Designing a minibinder against diphthine--ammonia ligase

The target was diphthine--ammonia ligase from Bacillaceae.

Target sequence: MKNVIVSWSGGKDSAFVLFKLMRNGEYIIKGLLSTTSEETKRLPIHEVSTSLIQEQATSIGLPLFEVSLPSNANNDLYKKTLKKQFDQFKNNDVYTIIYADLFLEDIKVFRDQLLSEVGMIGEYPLWGRNTSALAEDFISKGFEAIVTTIDAEKLPSEMVGKLYNKSFLENLPEGVDPCGENGEFHTFVFNGPLFQYSIPFSVGETFETVSGRFLHVEIHSS

Starting binder sequence: VSDDDYFQFEYLTADEDGRTYLSARRGDKEFRFVMYYDDDGIMQIEALDDDEDVDEYMLKLVLFLQ

In silico complex, binder last:
Amino acid sequence: MKNVIVSWSGGKDSAFVLFKLMRNGEYIIKGLLSTTSEETKRLPIHEVSTSLIQEQATSIGLPLFEVSLPSNANNDLYKKTLKKQFDQFKNNDVYTIIYADLFLEDIKVFRDQLLSEVGMIGEYPLWGRNTSALAEDFISKGFEAIVTTIDAEKLPSEMVGKLYNKSFLENLPEGVDPCGENGEFHTFVFNGPLFQYSIPFSVGETFETVSGRFLHVEIHSS
Amino acid sequence: VSDDDYFQFEYLTADEDGRTYLSARRGDKEFRFVMYYDDDGIMQIEALDDDEDVDEYMLKLVLFLQ
């Protein structure tokens, strides 16, 4: 059995990969890893608070390792901060990070190059799987998620804040990946087979990032 | 895989106002962006170059920042 850390976005893909690995028995899951903003206390781009990510980890029963970066980080600080965390993993016999990426080759290449520089290995257990089948399997397993982010050029604005369920999939515009792998949408998972209890949260206001390209809904710990 | 086929990004520098400058590159094209948090604490990304491909590179940069 191999000791691994699972890269954790709080969304459906990282939750589903964790679920698959816990059932497989090939891995010992040592914890979850998230990169966060020091200033906002959120995961960048997803814009979900670190307190909600910690609540997920607590409900799952796994430690959360947070790499917190200032907004003015340069390459040297970014790499030094990551290397410090990865050295701690290696001291605990962890050399593998699990990513939930599905088909974006350039993201995989970037991750593999970065990990190689710090003596780590990336694995991608969902790579190349049919994304329609993954989306339906996720829902059929009883996971519950809210859509927290959409690309407003790809999806209608009313779809932000909806539950990620069969109806959501049926209403996706043509050409939108059902797992949102091209950045079409992001999710926050609040219940399902991993969780000892449903994550309490409330829905707040919508807001925009990247000059209105992405529309988000705030979610708050409750 | 080679630099020619895949997007790569780099943190370039940051200024005293807390703005972070980044690049997204594929092959012989490279575009620069500035990332910052506005007065409401909302993350914004703006392109520093003007080209028909800039939006594609910006979207890939966003994926890299996740």
């Amino acid at each position: 059995m191999k000791n691994v850390i699972v890269s954790w976005s709080g969304g459906k893909d990282s939750a589903f990969v964790l679920f698959k690995l816990m059932r497989n028995g090939e891995y010992i899951i040592k914890g979850l890893l998230s990169t966060t903003s020091e200033e906002t206390k959120r995961l960048p781009i997803h814009e979900v608070s670190t307190s909600l990510i910690q609540e997920q980890a607590t409900s799952i029963g796994l430690p959360l390792f947070e790499v917190s970066l200032p907004s003015n980080a340069n390459n040297d600080l970014y790499k030094k901060t990551l290397k410090k965390q990865f050295d701690q993993f290696k001291n605990n016999d962890v050399y593998t990070i699990i990513y939930a990426d599905l088909f974006l080759e350039d993201i995989k290449v970037f991750r593999d190059q970065l990990l190689s520089e710090v003596g780590m290995i990336g694995e991608y257990p969902l790579w190349g799987r049919n994304t329609s089948a993954l989306a339906e399997d996720f829902i059929s397993k009883g996971f519950e998620a809210i859509v927290t982010t959409i690309d407003a050029e790809k999806l209608p604005s009313e779809m932000v804040g909806k539950l990620y369920n069969k109806s959501f999939l049926e209403n996706l515009p043509e050409g939108v990946d059902p797992c949102g792998e091209n950045g079409e949408f992001h999710t926050f998972v609040f219940n399902g087979p991993l969780f000892q209890y449903s994550i309490p949260f409330s829905v707040g206001e919508t807001f925009e990032t990247v000059s209105g390209r992405f529309l988000h809904v705030e979610i708050h710990s409750s | 895989v080679s630099d020619d086929d895949y997007f790569q990004f780099e943190y370039l520098t940051a200024d005293e106002d807390g703005r972070t400058y980044l690049s997204a590159r594929r092959g012989d094209k490279e575009f620069r962006f500035v990332m910052y948090y506005d007065d409401d604490g909302i993350m914004q990304i703006e392109a520093l170059d003007d080209d028909e491909d800039v939006d594609e590179y910006m979207l890939k940069l966003v994926l890299f920042l996740q």

Every structure and binding outcome here was predicted from a computed model, not measured.

The first mutant, E10Y, L59W and K60Y, was predicted to bind less avidly than the starting design, which remained the reference. In the binder's helix, L59 had rested against target R213 and F214, and K60 had formed a salt bridge with target D106. E10, on strand 1, had only grazed target N75. The mutant could not be placed reliably on the target, so the lost charge pair and added bulk were only possible causes.

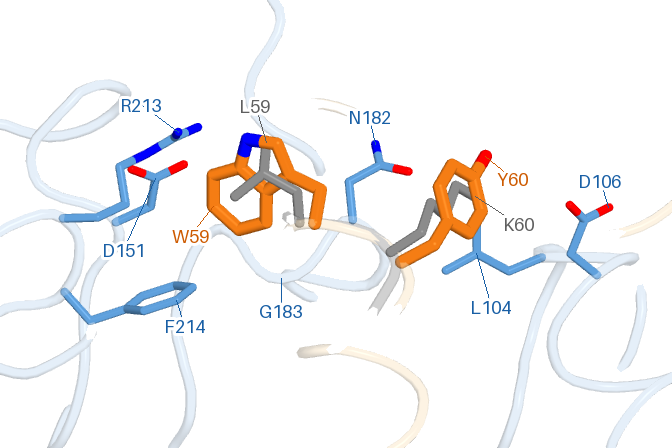
L59W and K60Y, with old side chains gray and new ones orange, among target residues in blue, including D106, R213 and F214. Here and below, any dashes link polar atoms that lie close in one sampled model; the text goes by what most predictions agree on, which may be fewer bonds.

With I45L, L63A and F64W, the binder was expected to hold about as tightly as the reference. Leucine at binder position 45 kept the contact with target V210, and A63 lay against target I107. W64 kept target F110 but gave up D106 and I107. Gains elsewhere, such as binder F9 reaching target I107, may have offset the losses. The changes were not kept.

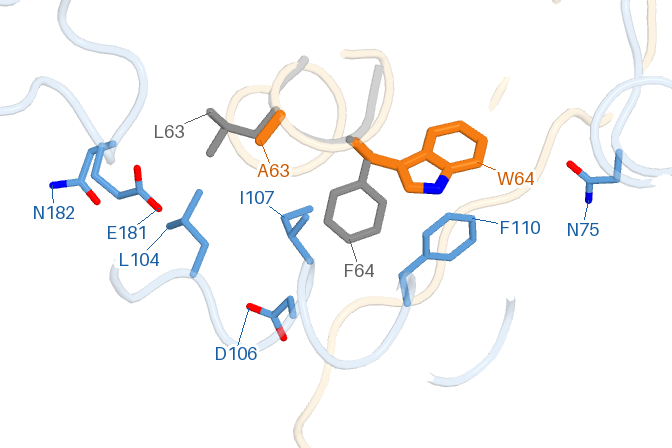
F64W and L63A beside target L104, D106, I107 and F110.

For Y6R, Y37N and I42V, predicted affinity was essentially flat, and the reference stood. In a binder loop, R6 retained target D106 and V109 but lost E105, forming no salt bridge despite its acidic neighbors. On strand 3, N37 traded target S71 for a hydrogen bond to target E39, while V42 on strand 4 kept target F207 and lost T209.

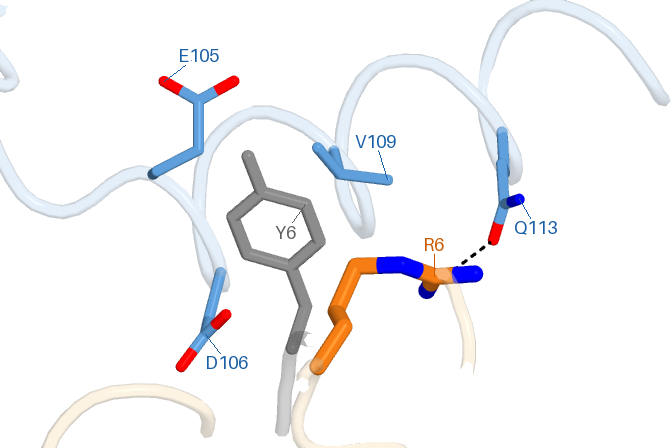
Y6R beside target E105, D106 and V109.

The I42R, M58F and V62R mutant was predicted to bind far more avidly and became the reference. Binder R42 still lay against target F207 and added a salt bridge to target E218, despite the like charge of the target's own R42 nearby. Arginine can do both jobs because its charged tip sits on a long hydrocarbon stem. In the helix, F58 kept target V210 and also reached F214, while R62 touched target I45 and F214 as valine had. This mutant alone could not divide the credit among the three.

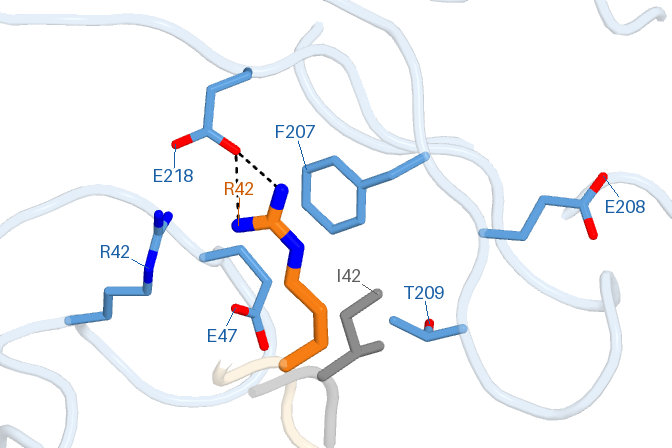
Binder I42R beside target R42, F207, T209 and E218.

F9R, L12A and M43E together were expected to weaken binding greatly and were discarded. Binder F9 had leaned on target F110, while L12 had hardly met the target. M43 had touched target P44 and I45, with a backbone hydrogen bond to E47. No dependable model of the complex emerged, but losing an aromatic pairing and placing an acid near target E47 were plausible costs.

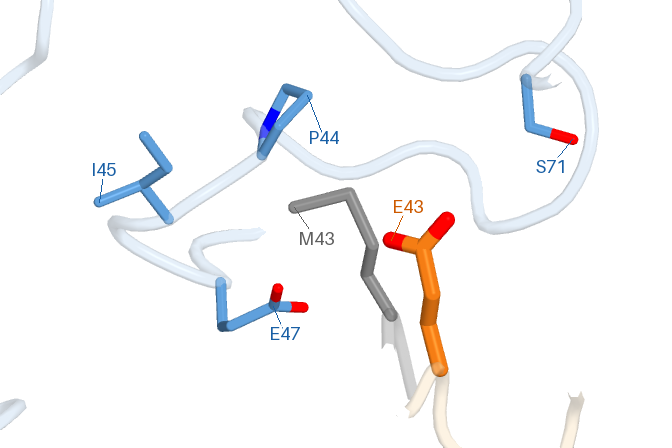
M43E beside target P44, I45 and E47.

For G41S, R42L and L63A, predicted affinity went down, and the reference was retained. Binder position 41 remained marginal to the interface. L42 sat against target F207 and T209 but could not pair with E218, and A63 kept only target I107, losing L104 and N182. Since L63A had appeared earlier in a neutral mutant, the missing salt bridge was the likelier cause, though it was not isolated.

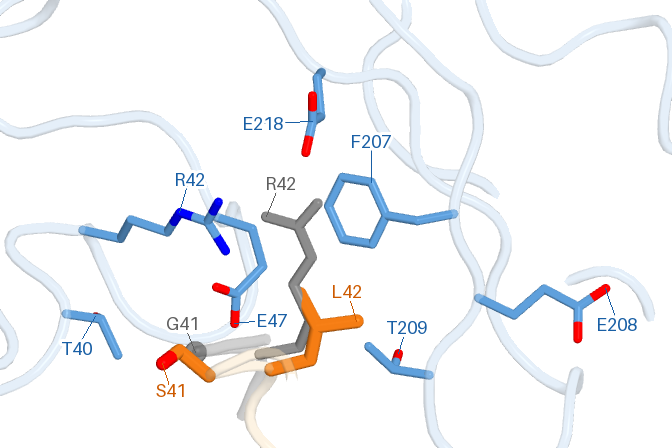
Binder R42L and G41S beside target T40, R42, F207 and E218.

The single change R62M was predicted to make binding less avid and was not kept. Methionine touched target I45 and F214 just as arginine had, while strand 4 both gained and lost contacts. Arginine's charge or polar tip may have contributed something, but the direct contacts did not show what.

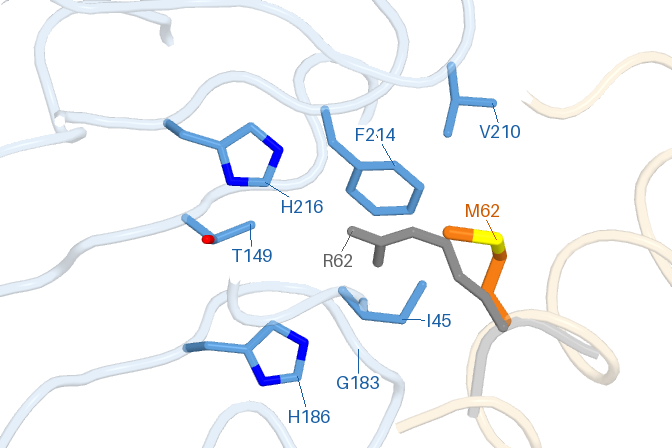
R62M beside target I45, H186 and F214.

When F7R and Y37H accompanied R62M, the binder was expected to hold far more weakly than the reference, and all three were dropped. Binder F7 had rested on target D106, and Y37 had touched target S37, T40 and S71, hydrogen bonding to S37. The mutant's placement was too uncertain to read new contacts. The larger loss than with R62M alone suggested that at least one of the two aromatic residues mattered.

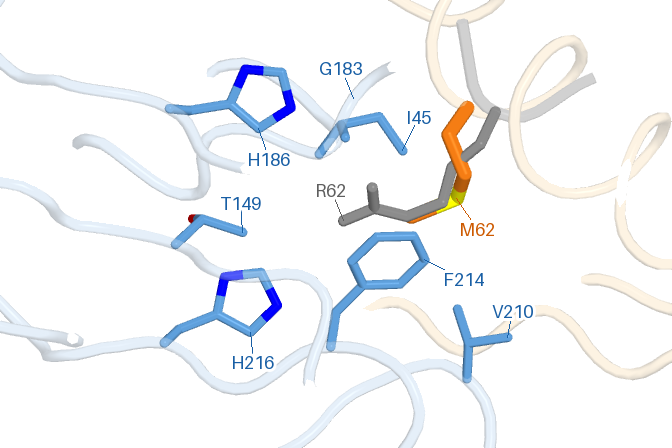
R62M with target I45, V210 and F214.

For M43P, R62Y and L63N, predicted affinity fell sharply, leaving the reference in place. Proline has no backbone NH and generally suits strands poorly, and here binder position 43 lost its backbone hydrogen bond to target E47 along with its contacts to P44 and I45. Y62 kept arginine's partners. N63 gave up target I107 but hydrogen bonded to the backbone of target N182 and G183. Those new bonds apparently could not repay the combined losses.

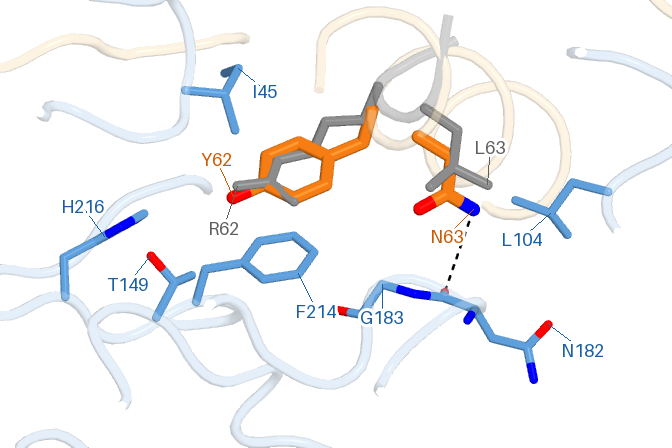
L63N and R62Y beside target I45, L104, N182, G183 and F214.

The A14Q mutant was predicted to bind about as well as the reference and was not adopted. At this strand 1 position, alanine and glutamine both touched target N72, so the longer side chain found no new partner. Nearby, binder Y11 lost contact with target Y78.

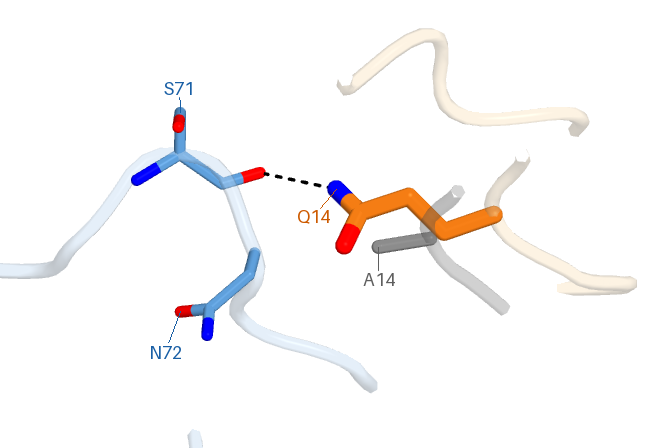
A14Q beside target S71 and N72.

With Y11I, M43K and F64I, weaker binding was expected, and the reference stood. Each position lost a partner: binder I11 no longer reached target Y78, I64 lost target D106, and K43 lost target I45 and the backbone bond to E47. Replacing two broad rings with smaller, branched side chains may have thinned the interface, but their effect could not be separated from the lysine's.

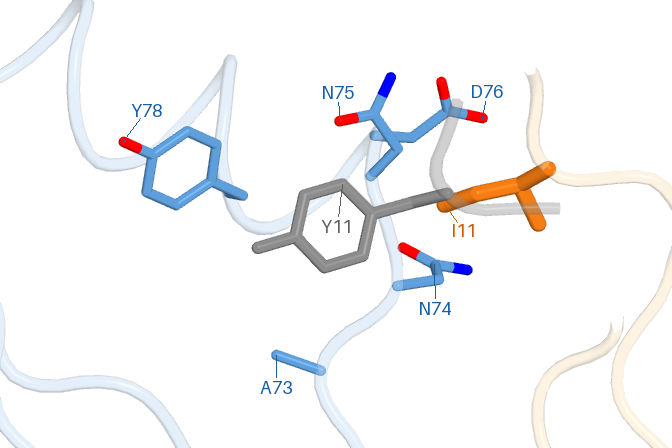
Y11I beside target N74, N75 and Y78.

For R62Y alone, predicted affinity declined, so arginine stayed. Tyrosine met the same target residues, I45 and F214, and strand 4 rearranged its contacts as it had with methionine. Neither an uncharged chain nor a ring had matched arginine, which suggested that covering this nonpolar patch was only part of its role.

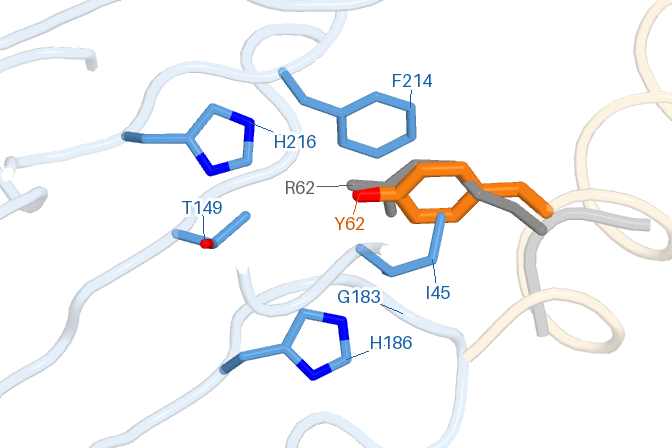
R62Y beside target I45, H186 and F214.

The Y6L mutant was predicted to bind more avidly and became the reference. In the binder loop, tyrosine had touched target E105, D106 and V109, whereas leucine touched just E105 and D106 in this model. The gain belonged to this one change, although the contacts did not explain it.

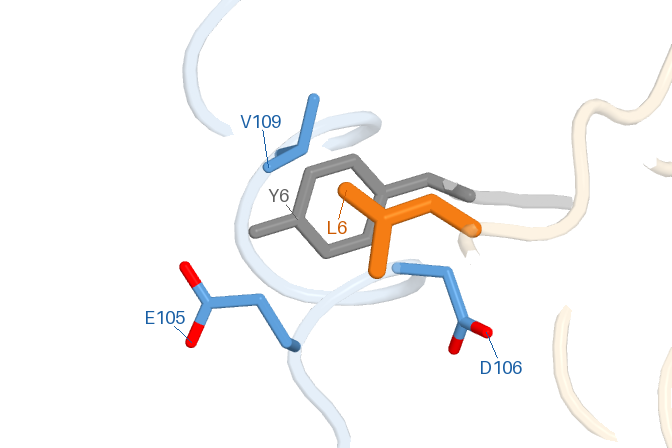
Y6L beside target E105, D106 and V109.

With A14G, T20S and M43T, the binder was expected to hold more tightly, and all three changes entered the reference. T43 gave up methionine's contact with target P44 but kept the backbone bond to target E47 and added a side-chain hydrogen bond to it, a natural pairing of hydroxyl and carboxylate. G14 made little contact itself. On strand 2, S20 kept threonine's bond to the backbone of target S71 and added a backbone-to-backbone bond there and a bond to the backbone of A73.

The backbones of binder L12 and D15 also gained hydrogen bonds, to target N75 and N72 respectively. Smaller side chains may have let the strands settle closer to this target loop, though none of the changes was tested alone.

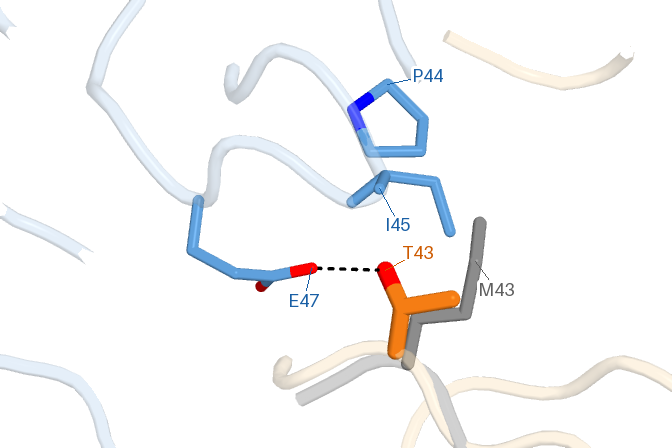
M43T beside target P44, I45 and E47.

For R62M on this new background, predicted affinity went down, and the change was rejected. Contacts with target I45 and F214 persisted, but binder L12 lost its backbone bond to target N75, and binder R42 lost a salt bridge it had been making to target E205. These indirect losses differed from the earlier ones, so they offered no common explanation for the preference for arginine.

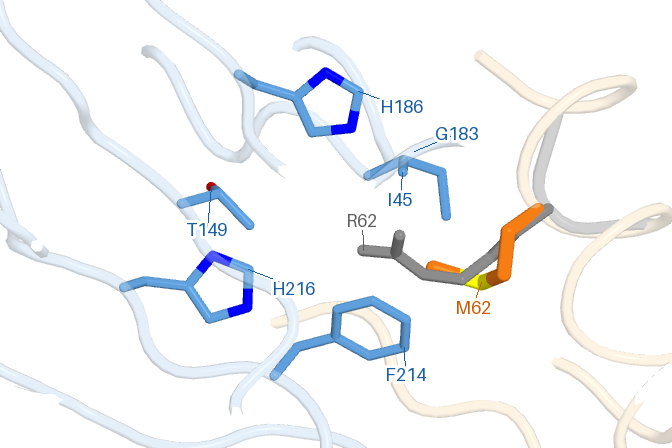
R62M among target I45, T149, H186 and F214.

The Q66S mutant was expected to bind about as tightly as the reference and was not kept. At the binder's C-terminus, serine still touched target I45 and H46 but lost glutamine's hydrogen bond to target H186. That bond seemed to count for little, as can happen at a chain end.

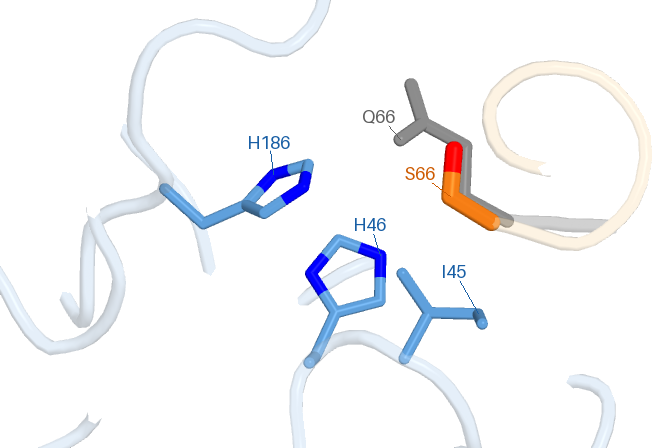
Q66S beside target I45, H46 and H186.

For F64W alone, predicted affinity stayed about level, and phenylalanine remained. Tryptophan kept target I107 and F110 and lost D106, while binder F9 shifted from target F110 to I107. The patch appeared to accommodate a larger ring without rewarding it.

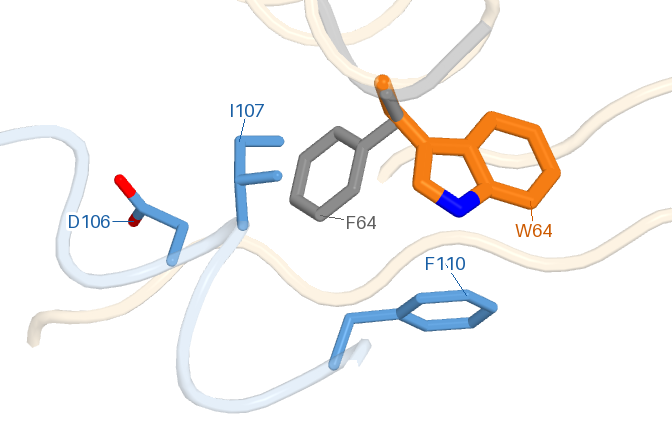
F64W beside target D106, I107 and F110.

The best design overall carried Y6L, A14G, T20S, I42R, M43T, M58F and V62R. It was predicted to bind far more tightly than the starting design, and its interface was modeled with confidence.

Final binder sequence: VSDDDLFQFEYLTGDEDGRSYLSARRGDKEFRFVMYYDDDGRTQIEALDDDEDVDEYFLKLRLFLQ

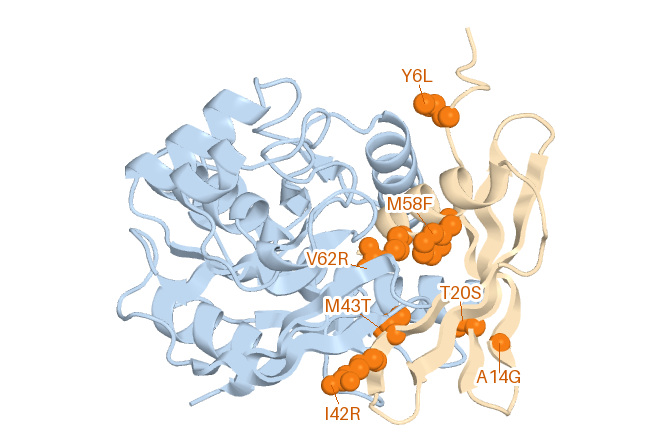
The whole final complex, with the target pale blue, the binder pale orange and the side chains that differ from the start as orange spheres.

Against this target, the predictions most directly favored arginine at binder position 62, against target I45 and F214, and leucine over tyrosine at position 6, beside target E105 and D106. Evidence from grouped changes also favored arginine at 42, spanning target F207, E205 and E218, threonine at 43 for target E47, and phenylalanine at 58 over target V210 and F214. Small residues at binder positions 14 and 20 went with added hydrogen bonding along the target loop from S71 to N75. The best design retained aromatic residues at 7, 9, 11, 37 and 64, leucine at 63, and K60 opposite target D106, while position 66 tolerated serine and position 64 tryptophan.

The predictions disfavored methionine or tyrosine at binder position 62. With less certainty about the individual causes, they also disfavored combinations that removed the salt bridges at 42 or 60, replaced the retained aromatic residues with smaller or charged ones, or put proline or a charged residue at 43.